# Designing an antibody Fv against an IS3 family transposase

The target is a bacterial IS3 family transposase, possibly a single domain of it.

Target sequence: MENEVLKGEIKQIFEENKGRYGSIRIAKVLNNKGININRKRVARLMRELKLWPKGTRYRYKYYNKKSNAIERP

Starting Fv, numbered sequentially along each chain: VH: EVQLQQSGAELVKPGASVKLSCTASGFNFTFFDQHWVKQRPEQGLEWIGRIRLLNGTTRYDPKFQGKATITADTSSNSAYLQVSSLTSEDTAVYYCARFRLVRIKEYYWGQGTSVTVSS VL: DIQMTQTTSSLSASLGDRVTISCRASQDIMNFFNWYQQKPDGTVKLLIYYVDHLSSGVPSRFSGSGSGTDYSLTISNLEQEDVATYFCQQDFFQPETFGGGTKLEIK

Computed backbone of the complex, before any changes:
Amino acid sequence: MENEVLKGEIKQIFEENKGRYGSIRIAKVLNNKGININRKRVARLMRELKLWPKGTRYRYKYYNKKSNAIERP
Amino acid sequence: EVQLQQSGAELVKPGASVKLSCTASGFNFTFFDQHWVKQRPEQGLEWIGRIRLLNGTTRYDPKFQGKATITADTSSNSAYLQVSSLTSEDTAVYYCARFRLVRIKEYYWGQGTSVTVSS
Amino acid sequence: DIQMTQTTSSLSASLGDRVTISCRASQDIMNFFNWYQQKPDGTVKLLIYYVDHLSSGVPSRFSGSGSGTDYSLTISNLEQEDVATYFCQQDFFQPETFGGGTKLEIK
Repeated sequence: MENEVLKGEIKQIFEENKGRYGSIRIAKVLNNKGININRKRVARLMRELKLWPKGTRYRYKYYNKKSNAIERP
Repeated sequence: EVQLQQSGAELVKPGASVKLSCTASGFNFTFFDQHWVKQRPEQGLEWIGRIRLLNGTTRYDPKFQGKATITADTSSNSAYLQVSSLTSEDTAVYYCARFRLVRIKEYYWGQGTSVTVSS
Repeated sequence: DIQMTQTTSSLSASLGDRVTISCRASQDIMNFFNWYQQKPDGTVKLLIYYVDHLSSGVPSRFSGSGSGTDYSLTISNLEQEDVATYFCQQDFFQPETFGGGTKLEIK
């Protein structure tokens, strides 16, 4: 499936869940709908769309990569 | 605006097969799924399955595996439901619907096709 | 398979009433929950998708709520055109499944 189609679906899922879903949950939704995609590909497409889940995960990951390369789950 | 036209009512004998059609006009549905839904008299709605128009793949409720076959012809913007080995339990109205892959918001139901199975 | 249960199969109410129709999923469906209206002539329309989003052209007197396994449809200021059967549906798991329907009548 083309990346632009997937980006449209990812954006819709993200917006409908008020920005609370990360790549793991969005990948689960897509796979349940018969779209075979892994979490890493979803995460990459979310980054290209500039979609960051609400909470501290992205912010901590971004700062940790710049300062110490330590990620939290 | 998307409109779905379903084929006309069918009166068929037990043991036969029937092929119902659902056609959309003037629009490319590459990134849509087409679904079929069964409604027996005085009963609720049952999802039969869907065909993904992007790649022709199908998914069925297990109870319709082997009973129903969903196909599509993108050149005519049509999809089909074949119901085989008809019995009185297949007497129903059959609806088609189309909507974008994950997104249910943009879709229409067809008007329904009545199938009556009688000896 | 996910069972969608509407325990009320029929409901009588007066014009202007506020009515609530309930639906329960047999497990969490991640808010992939929709309401459909079927008019007496058989016409089926999407009323509400994804729990609480009104479909295009649906009057604001319709509203949806819920999460997890418990969902409801509320019709405020009931009008004659609201005479219909209302079906809930989940579309997270396949096979997709519908509730048994709630028939609304004006008394």

All structures here are computed, and every verdict on binding is a prediction drawn from a modeled interface, not a measurement.

## The light-chain loops

The first mutant has glycine in place of light-chain Phe93, and it ranks higher than the starting design. In CDR-L3, the phenylalanine only grazes target Asn32, and the glycine does the same, so the contacts do not explain the gain. Glycine may give the loop useful freedom, or it may simply remove a bulky group that contributes little. This mutant becomes the parent, the best design so far and the one on which the next mutation is made.

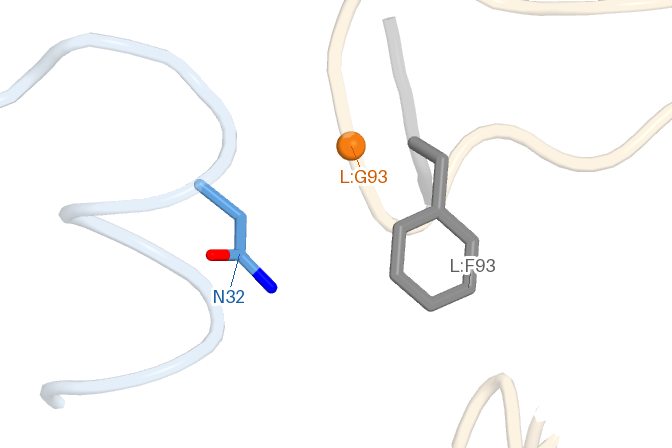
Glycine in place of light-chain Phe93 near target Asn32, with the old side chain in gray, the new residue in orange and target residues in blue. Dashes in these pictures mark polar contacts in a single prediction; a bond that most other predictions lack is treated as absent in the text.

With tyrosine in place of light-chain Phe32, the design ranks about level with the parent. The phenylalanine, in CDR-L1, lies against target Ile13 and Val29. Tyrosine keeps Val29 but leaves Ile13, while nearby light-chain Met30 picks up target Lys28. The added hydroxyl seems to be tolerated without offering any advantage, and the parent keeps phenylalanine.

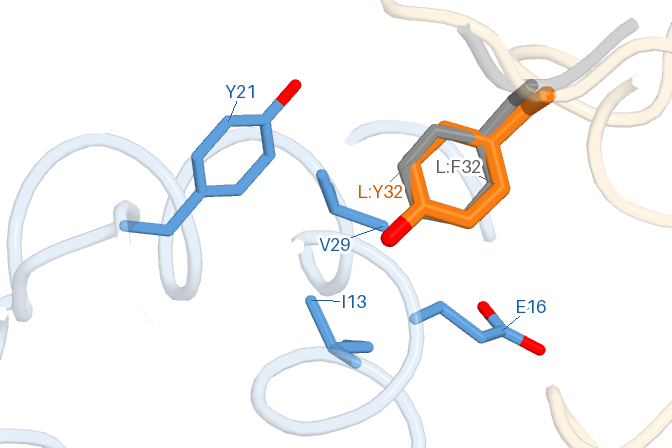
Tyrosine in place of light-chain Phe32, with target Ile13, Glu16, Tyr21 and Val29.

## CDR-H3 and its partners

The next mutant combines aspartate in place of heavy-chain Asn55 with phenylalanine in place of heavy-chain Arg103, and it comes out far ahead in the prediction. Position 55, in CDR-H2, has no lasting contact with the target as either residue. In CDR-H3, Arg103 packs against target Gln12 and forms a hydrogen bond with it. Phenylalanine gives up that bond but spreads across target Gln12, Ile13 and Glu16. A flat ring suits such a helical surface, where it can cover both a hydrophobic residue and the carbon stems of polar ones.

The light chain adjusts too. Its Tyr50 and His53 gain hydrogen bonds to target Asn17 and Glu16, respectively, and its Met30 gains packing on target Lys28 while losing a backbone hydrogen bond to target Tyr21. The new ring is a plausible source of the improvement, but the two mutations arrive together and the credit cannot be divided. Both pass into the new parent.

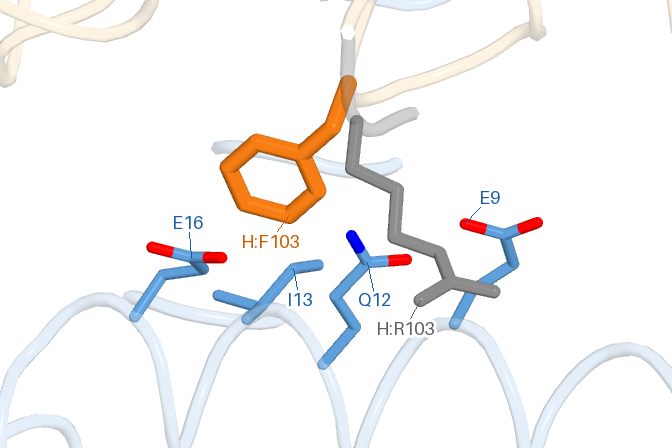
Phenylalanine in place of heavy-chain Arg103, with target Glu9, Gln12, Ile13 and Glu16.

Isoleucine in place of heavy-chain Leu101 leaves the ranking essentially unchanged. This CDR-H3 leucine rests on target Ile35, whereas isoleucine only brushes target Lys33 and Ile35. The two side chains are equal in size and differ in where they branch, and the looser contact appears to matter little in this parent. Leucine stays.

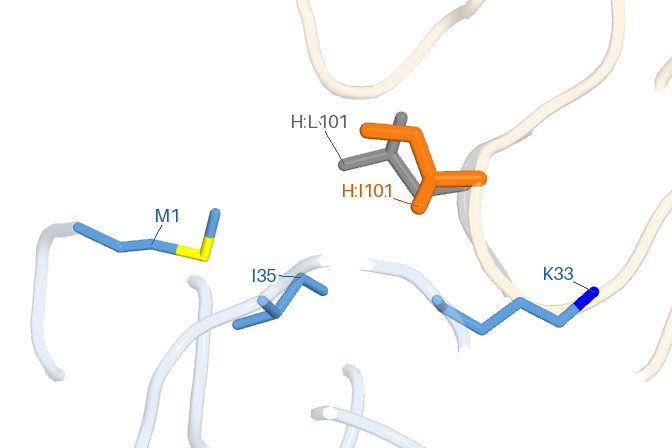
Isoleucine in place of heavy-chain Leu101, with target Met1, Lys33 and Ile35.

Leucine in place of heavy-chain Phe103 is expected to hurt. It still reaches target Gln12 and Glu16, but it loses target Ile13, the hydrophobic member of the patch. This suggests that being nonpolar is not enough here and that the breadth of the ring matters. The parent retains Phe103.

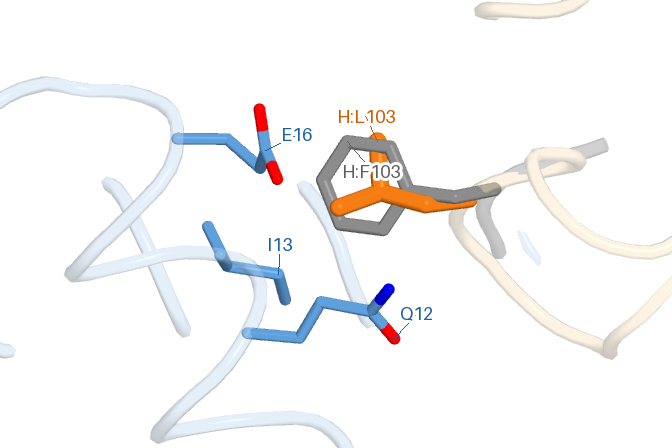
Leucine in place of heavy-chain Phe103, with target Gln12, Ile13 and Glu16.

A mutant with asparagine in place of heavy-chain Phe103 and tryptophan in place of light-chain Asp91 ranks far lower. The model cannot place it on the target with confidence, so only the parent's contacts offer clues. Asparagine is small and polar, a poor substitute for a ring over target Ile13. Asp91, in CDR-L3, holds target Lys33 through a salt bridge and a backbone hydrogen bond, and tryptophan removes the charge while adding considerable bulk. Either change could be responsible, and neither is kept.

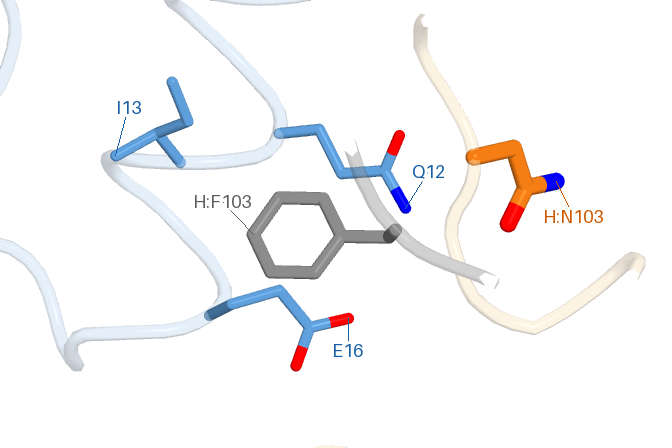
Asparagine in place of heavy-chain Phe103, with the mutant laid onto the parent's pose beside target Gln12, Ile13 and Glu16.

## The surface around target Val29 and Lys33

Leucine in place of light-chain Phe32, together with methionine in place of light-chain Phe92, is predicted to destabilize the complex greatly. In the current parent, Phe32 spans target Val29 and Lys33, but leucine reaches only Val29. Phe92, in CDR-L3, lies against target Asn32, while methionine merely skims target Lys28 and Asn32. Heavy-chain Val102 also loses its backbone hydrogen bond to target Lys33.

Some contacts are gained: light-chain Glu96 forms a salt bridge with target Lys33, and light-chain Met30 makes a backbone hydrogen bond to target Tyr21. They evidently do not compensate. This mutant alone cannot show which ring is missed, and the parent keeps both.

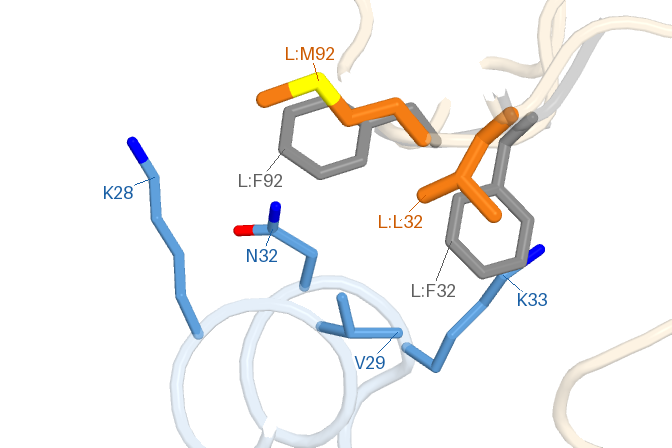
Leucine in place of light-chain Phe32 and methionine in place of light-chain Phe92, with target Lys28, Val29, Asn32 and Lys33.

With glycine in place of light-chain Phe32, the design comes out far behind in the prediction. Lacking a side chain, the position has no steady hold on target Val29 or Lys33. Light-chain Phe92 gains packing on target Lys28, and the salt bridge from light-chain Glu96 to target Lys33 appears again. An extra charge pair seems a poor exchange for a ring covering valine and the long hydrocarbon stem of lysine. The mutation is discarded.

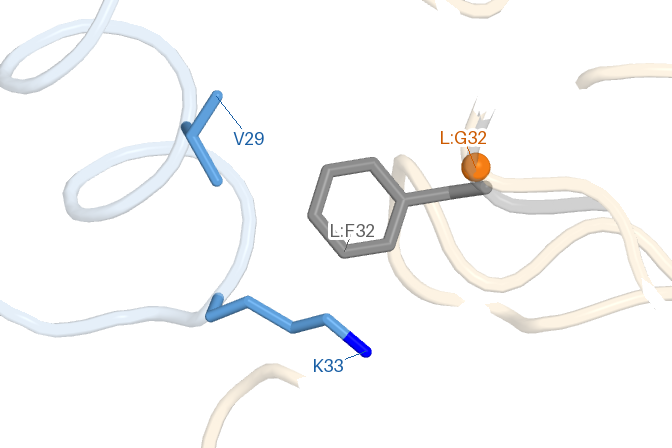
Glycine in place of light-chain Phe32, with target Val29 and Lys33.

Leucine in place of light-chain Phe32, now on its own, ranks far below the parent. It again keeps target Val29 and loses target Lys33, and the disturbance spreads to the heavy chain. There, Val102 loses its packing on target Glu9 and its backbone hydrogen bond to target Lys33, and Phe103 slips off target Ile13. New contacts from light-chain Met30 to target Tyr21 and from light-chain Phe92 to target Lys28 do not make up the difference.

Leucine is therefore enough to produce a large drop without any change at light-chain position 92. Since tyrosine is tolerated in an earlier parent, the likely requirement at position 32 is an aromatic ring, which may also help seat CDR-H3. Phe32 remains.

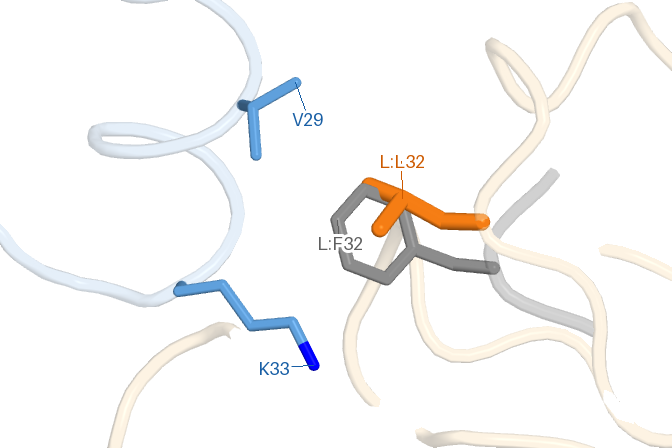
Leucine in place of light-chain Phe32, with target Val29 and Lys33.

## CDR-H2 and the target backbone

The mutant carrying valine in place of heavy-chain Arg52 and tyrosine in place of heavy-chain Phe103 ranks much lower. No reliable pose emerges for it. In the parent, Arg52 of CDR-H2 donates hydrogen bonds to the backbone of target Lys33 and Gly34, where a helix gives way to a loop. Valine has neither the length nor the donors to do this. Tyrosine preserves the ring at position 103 but adds a hydroxyl, whose effect cannot be separated from the loss of arginine. The parent is unchanged.

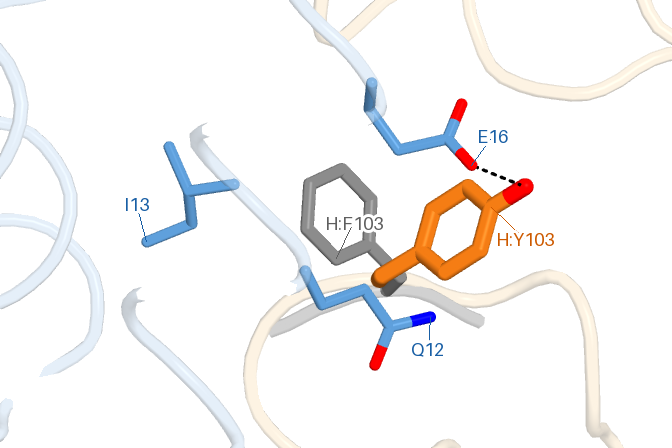
Tyrosine in place of heavy-chain Phe103, with target Gln12, Ile13 and Glu16.

Tyrosine in place of heavy-chain Arg52 is expected to hurt badly. The ring settles against target Met1, and the hydrogen bonds to the backbone of target Lys33 and Gly34 disappear. Farther away, light-chain Met30 loses its packing on target Lys28, as does light-chain Tyr50 on target Asn17. The end of a helix exposes backbone carbonyls that suit a long, positively charged donor, which probably explains why new hydrophobic contact cannot stand in for arginine. Arg52 is retained.

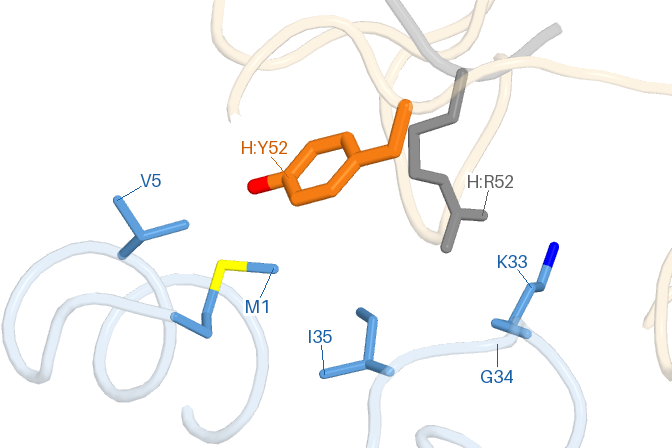
Tyrosine in place of heavy-chain Arg52, with target Met1, Val5, Lys33, Gly34 and Ile35.

## Side chains across the binding face

With valine in place of light-chain Met30, the design ranks lower. The flexible CDR-L1 methionine stretches between target Tyr21 and Lys28, while the short, branched valine makes only glancing contact with Tyr21. Lost reach is the likely cause, and the parent keeps methionine.

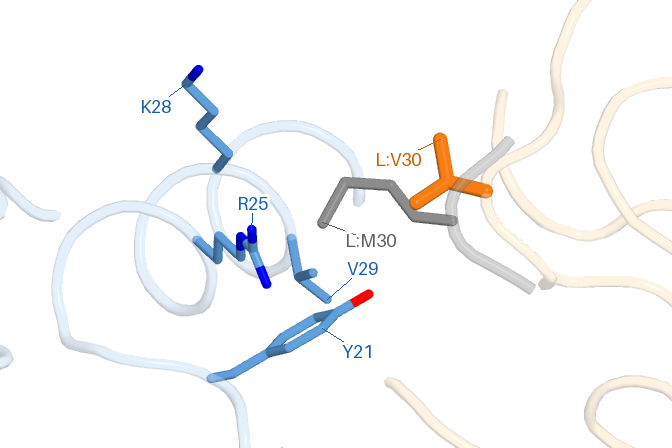
Valine in place of light-chain Met30, with target Tyr21, Arg25, Lys28 and Val29.

Methionine in place of heavy-chain Phe103, paired with tyrosine in place of light-chain Met30, falls far behind in the prediction. The new methionine covers target Gln12, Ile13 and Glu16, just as the ring does. The new tyrosine packs against target Lys28 and hydrogen-bonds to it, but gives up target Tyr21. Meanwhile, light-chain Tyr50 gains a hydrogen bond to target Tyr21 and stops packing on target Glu16. These modest exchanges do not readily explain so large a drop, and neither mutation can be singled out. Touching the same residues need not mean fitting them equally well. Both mutations are dropped.

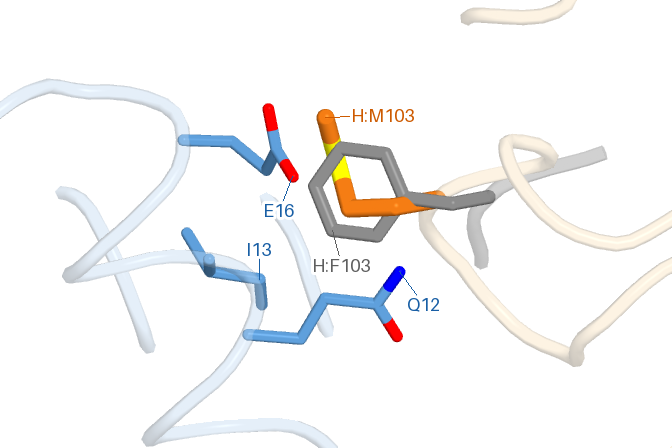
Methionine in place of heavy-chain Phe103, with target Gln12, Ile13 and Glu16.

Histidine in place of heavy-chain Val102, along with asparagine in place of light-chain Tyr50, is predicted to destabilize the complex severely. The model finds no convincing placement for this mutant. In the parent, Val102 of CDR-H3 nestles against target Glu9 and Ile13 and makes a backbone hydrogen bond to target Lys33, so a larger, polar histidine may not fit. Tyr50, in CDR-L2, packs on target Glu16 and Asn17 and hydrogen-bonds to Asn17, which the shorter asparagine may be unable to do. The individual costs are unknown, and the parent stands.

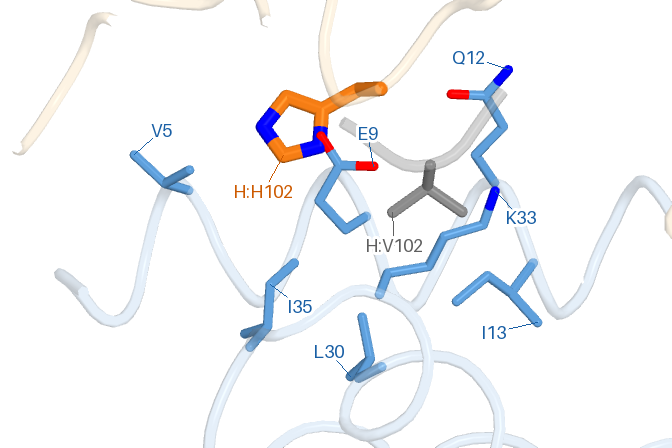
Histidine in place of heavy-chain Val102, with the mutant laid onto the parent's pose among target Val5, Glu9, Gln12, Ile13, Leu30, Lys33 and Ile35.

Alanine in place of light-chain Phe92 is expected to help. The phenylalanine lies against target Asn32, whereas alanine touches target Asn32 and Lys33 only lightly, and light-chain Tyr50 loses its packing on target Asn17. With less contact overall, the gain has no obvious explanation. One possibility is that a large hydrophobic group is poorly matched to this polar end of the helix, as the result at light-chain position 93 also suggests. This mutant becomes the parent.

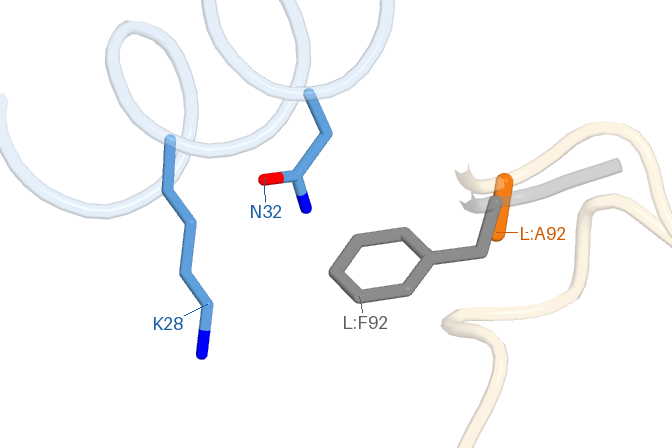
Alanine in place of light-chain Phe92, with target Lys28 and Asn32.

Isoleucine in place of heavy-chain Leu101, made in this new parent, ranks lower. Here the leucine rests on target Met1, and isoleucine shifts to target Ile35. One hydrophobic partner replaces another, so the contacts give no clear reason for the decline. The same mutation is neutral in the previous parent, which suggests that its effect depends on the surrounding design. Leucine is kept.

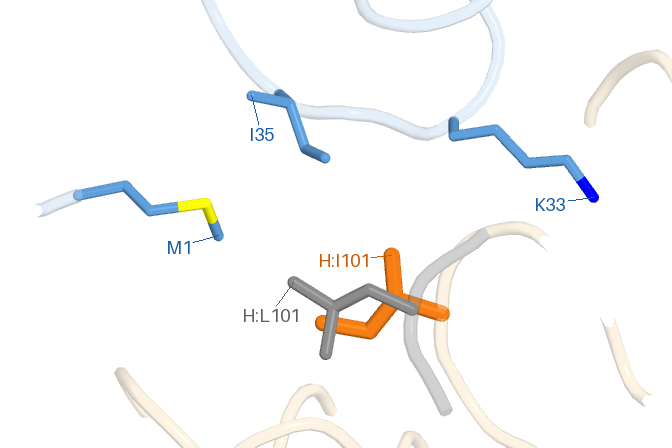
Isoleucine in place of heavy-chain Leu101, with target Met1, Lys33 and Ile35.

## The resulting Fv

The best design carries aspartate in place of Asn55 and phenylalanine in place of Arg103 in the heavy chain, with alanine in place of Phe92 and glycine in place of Phe93 in the light chain. It ranks far higher than the starting design, although confidence in its predicted interface is only moderate.

Final sequence: VH: EVQLQQSGAELVKPGASVKLSCTASGFNFTFFDQHWVKQRPEQGLEWIGRIRLLDGTTRYDPKFQGKATITADTSSNSAYLQVSSLTSEDTAVYYCARFRLVFIKEYYWGQGTSVTVSS VL: DIQMTQTTSSLSASLGDRVTISCRASQDIMNFFNWYQQKPDGTVKLLIYYVDHLSSGVPSRFSGSGSGTDYSLTISNLEQEDVATYFCQQDAGQPETFGGGTKLEIK

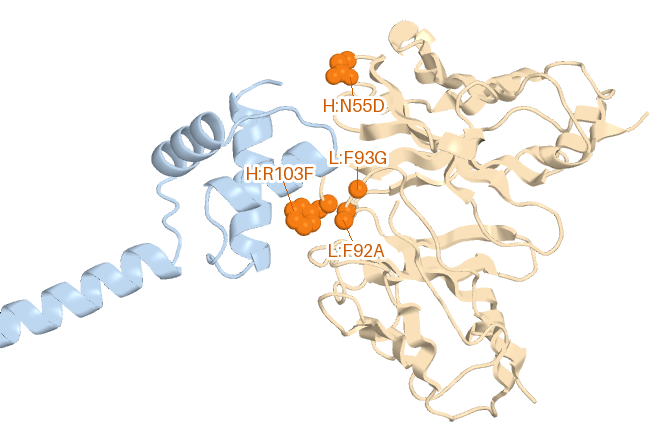
The whole final complex, with the target in pale blue, the binder in pale orange and side chains that differ from the start as orange spheres.

## What the target wants

The predictions favor an aromatic ring at light-chain position 32, over target Val29 and Lys33, and phenylalanine at heavy-chain position 103, across target Gln12, Ile13 and Glu16. They also favor arginine at heavy-chain position 52, bonded to the backbone of target Lys33 and Gly34. Light-chain position 30 does best with a long, flexible methionine reaching target Tyr21 and Lys28, and heavy-chain position 101 with leucine.

Light-chain Asp91 pairs with target Lys33, heavy-chain Val102 fits against target Glu9 and Ile13, and light-chain Tyr50 meets target Glu16 and Asn17. These look worth preserving, though each is altered only alongside another mutation. The modeled interface also includes heavy-chain Arg100 in a salt bridge with target Glu9, light-chain His53 bonded to target Glu16, and heavy-chain Phe31 and Leu54 against target Val5 and Met1, respectively. None of those is tested by mutation.

Near target Asn32, the predictions favor small residues over phenylalanine at light-chain positions 92 and 93. They argue against trading the rings at light-chain 32 and heavy-chain 103 for smaller aliphatic side chains, shortening light-chain Met30, or giving up the backbone hydrogen bonds of heavy-chain Arg52 for hydrophobic contact.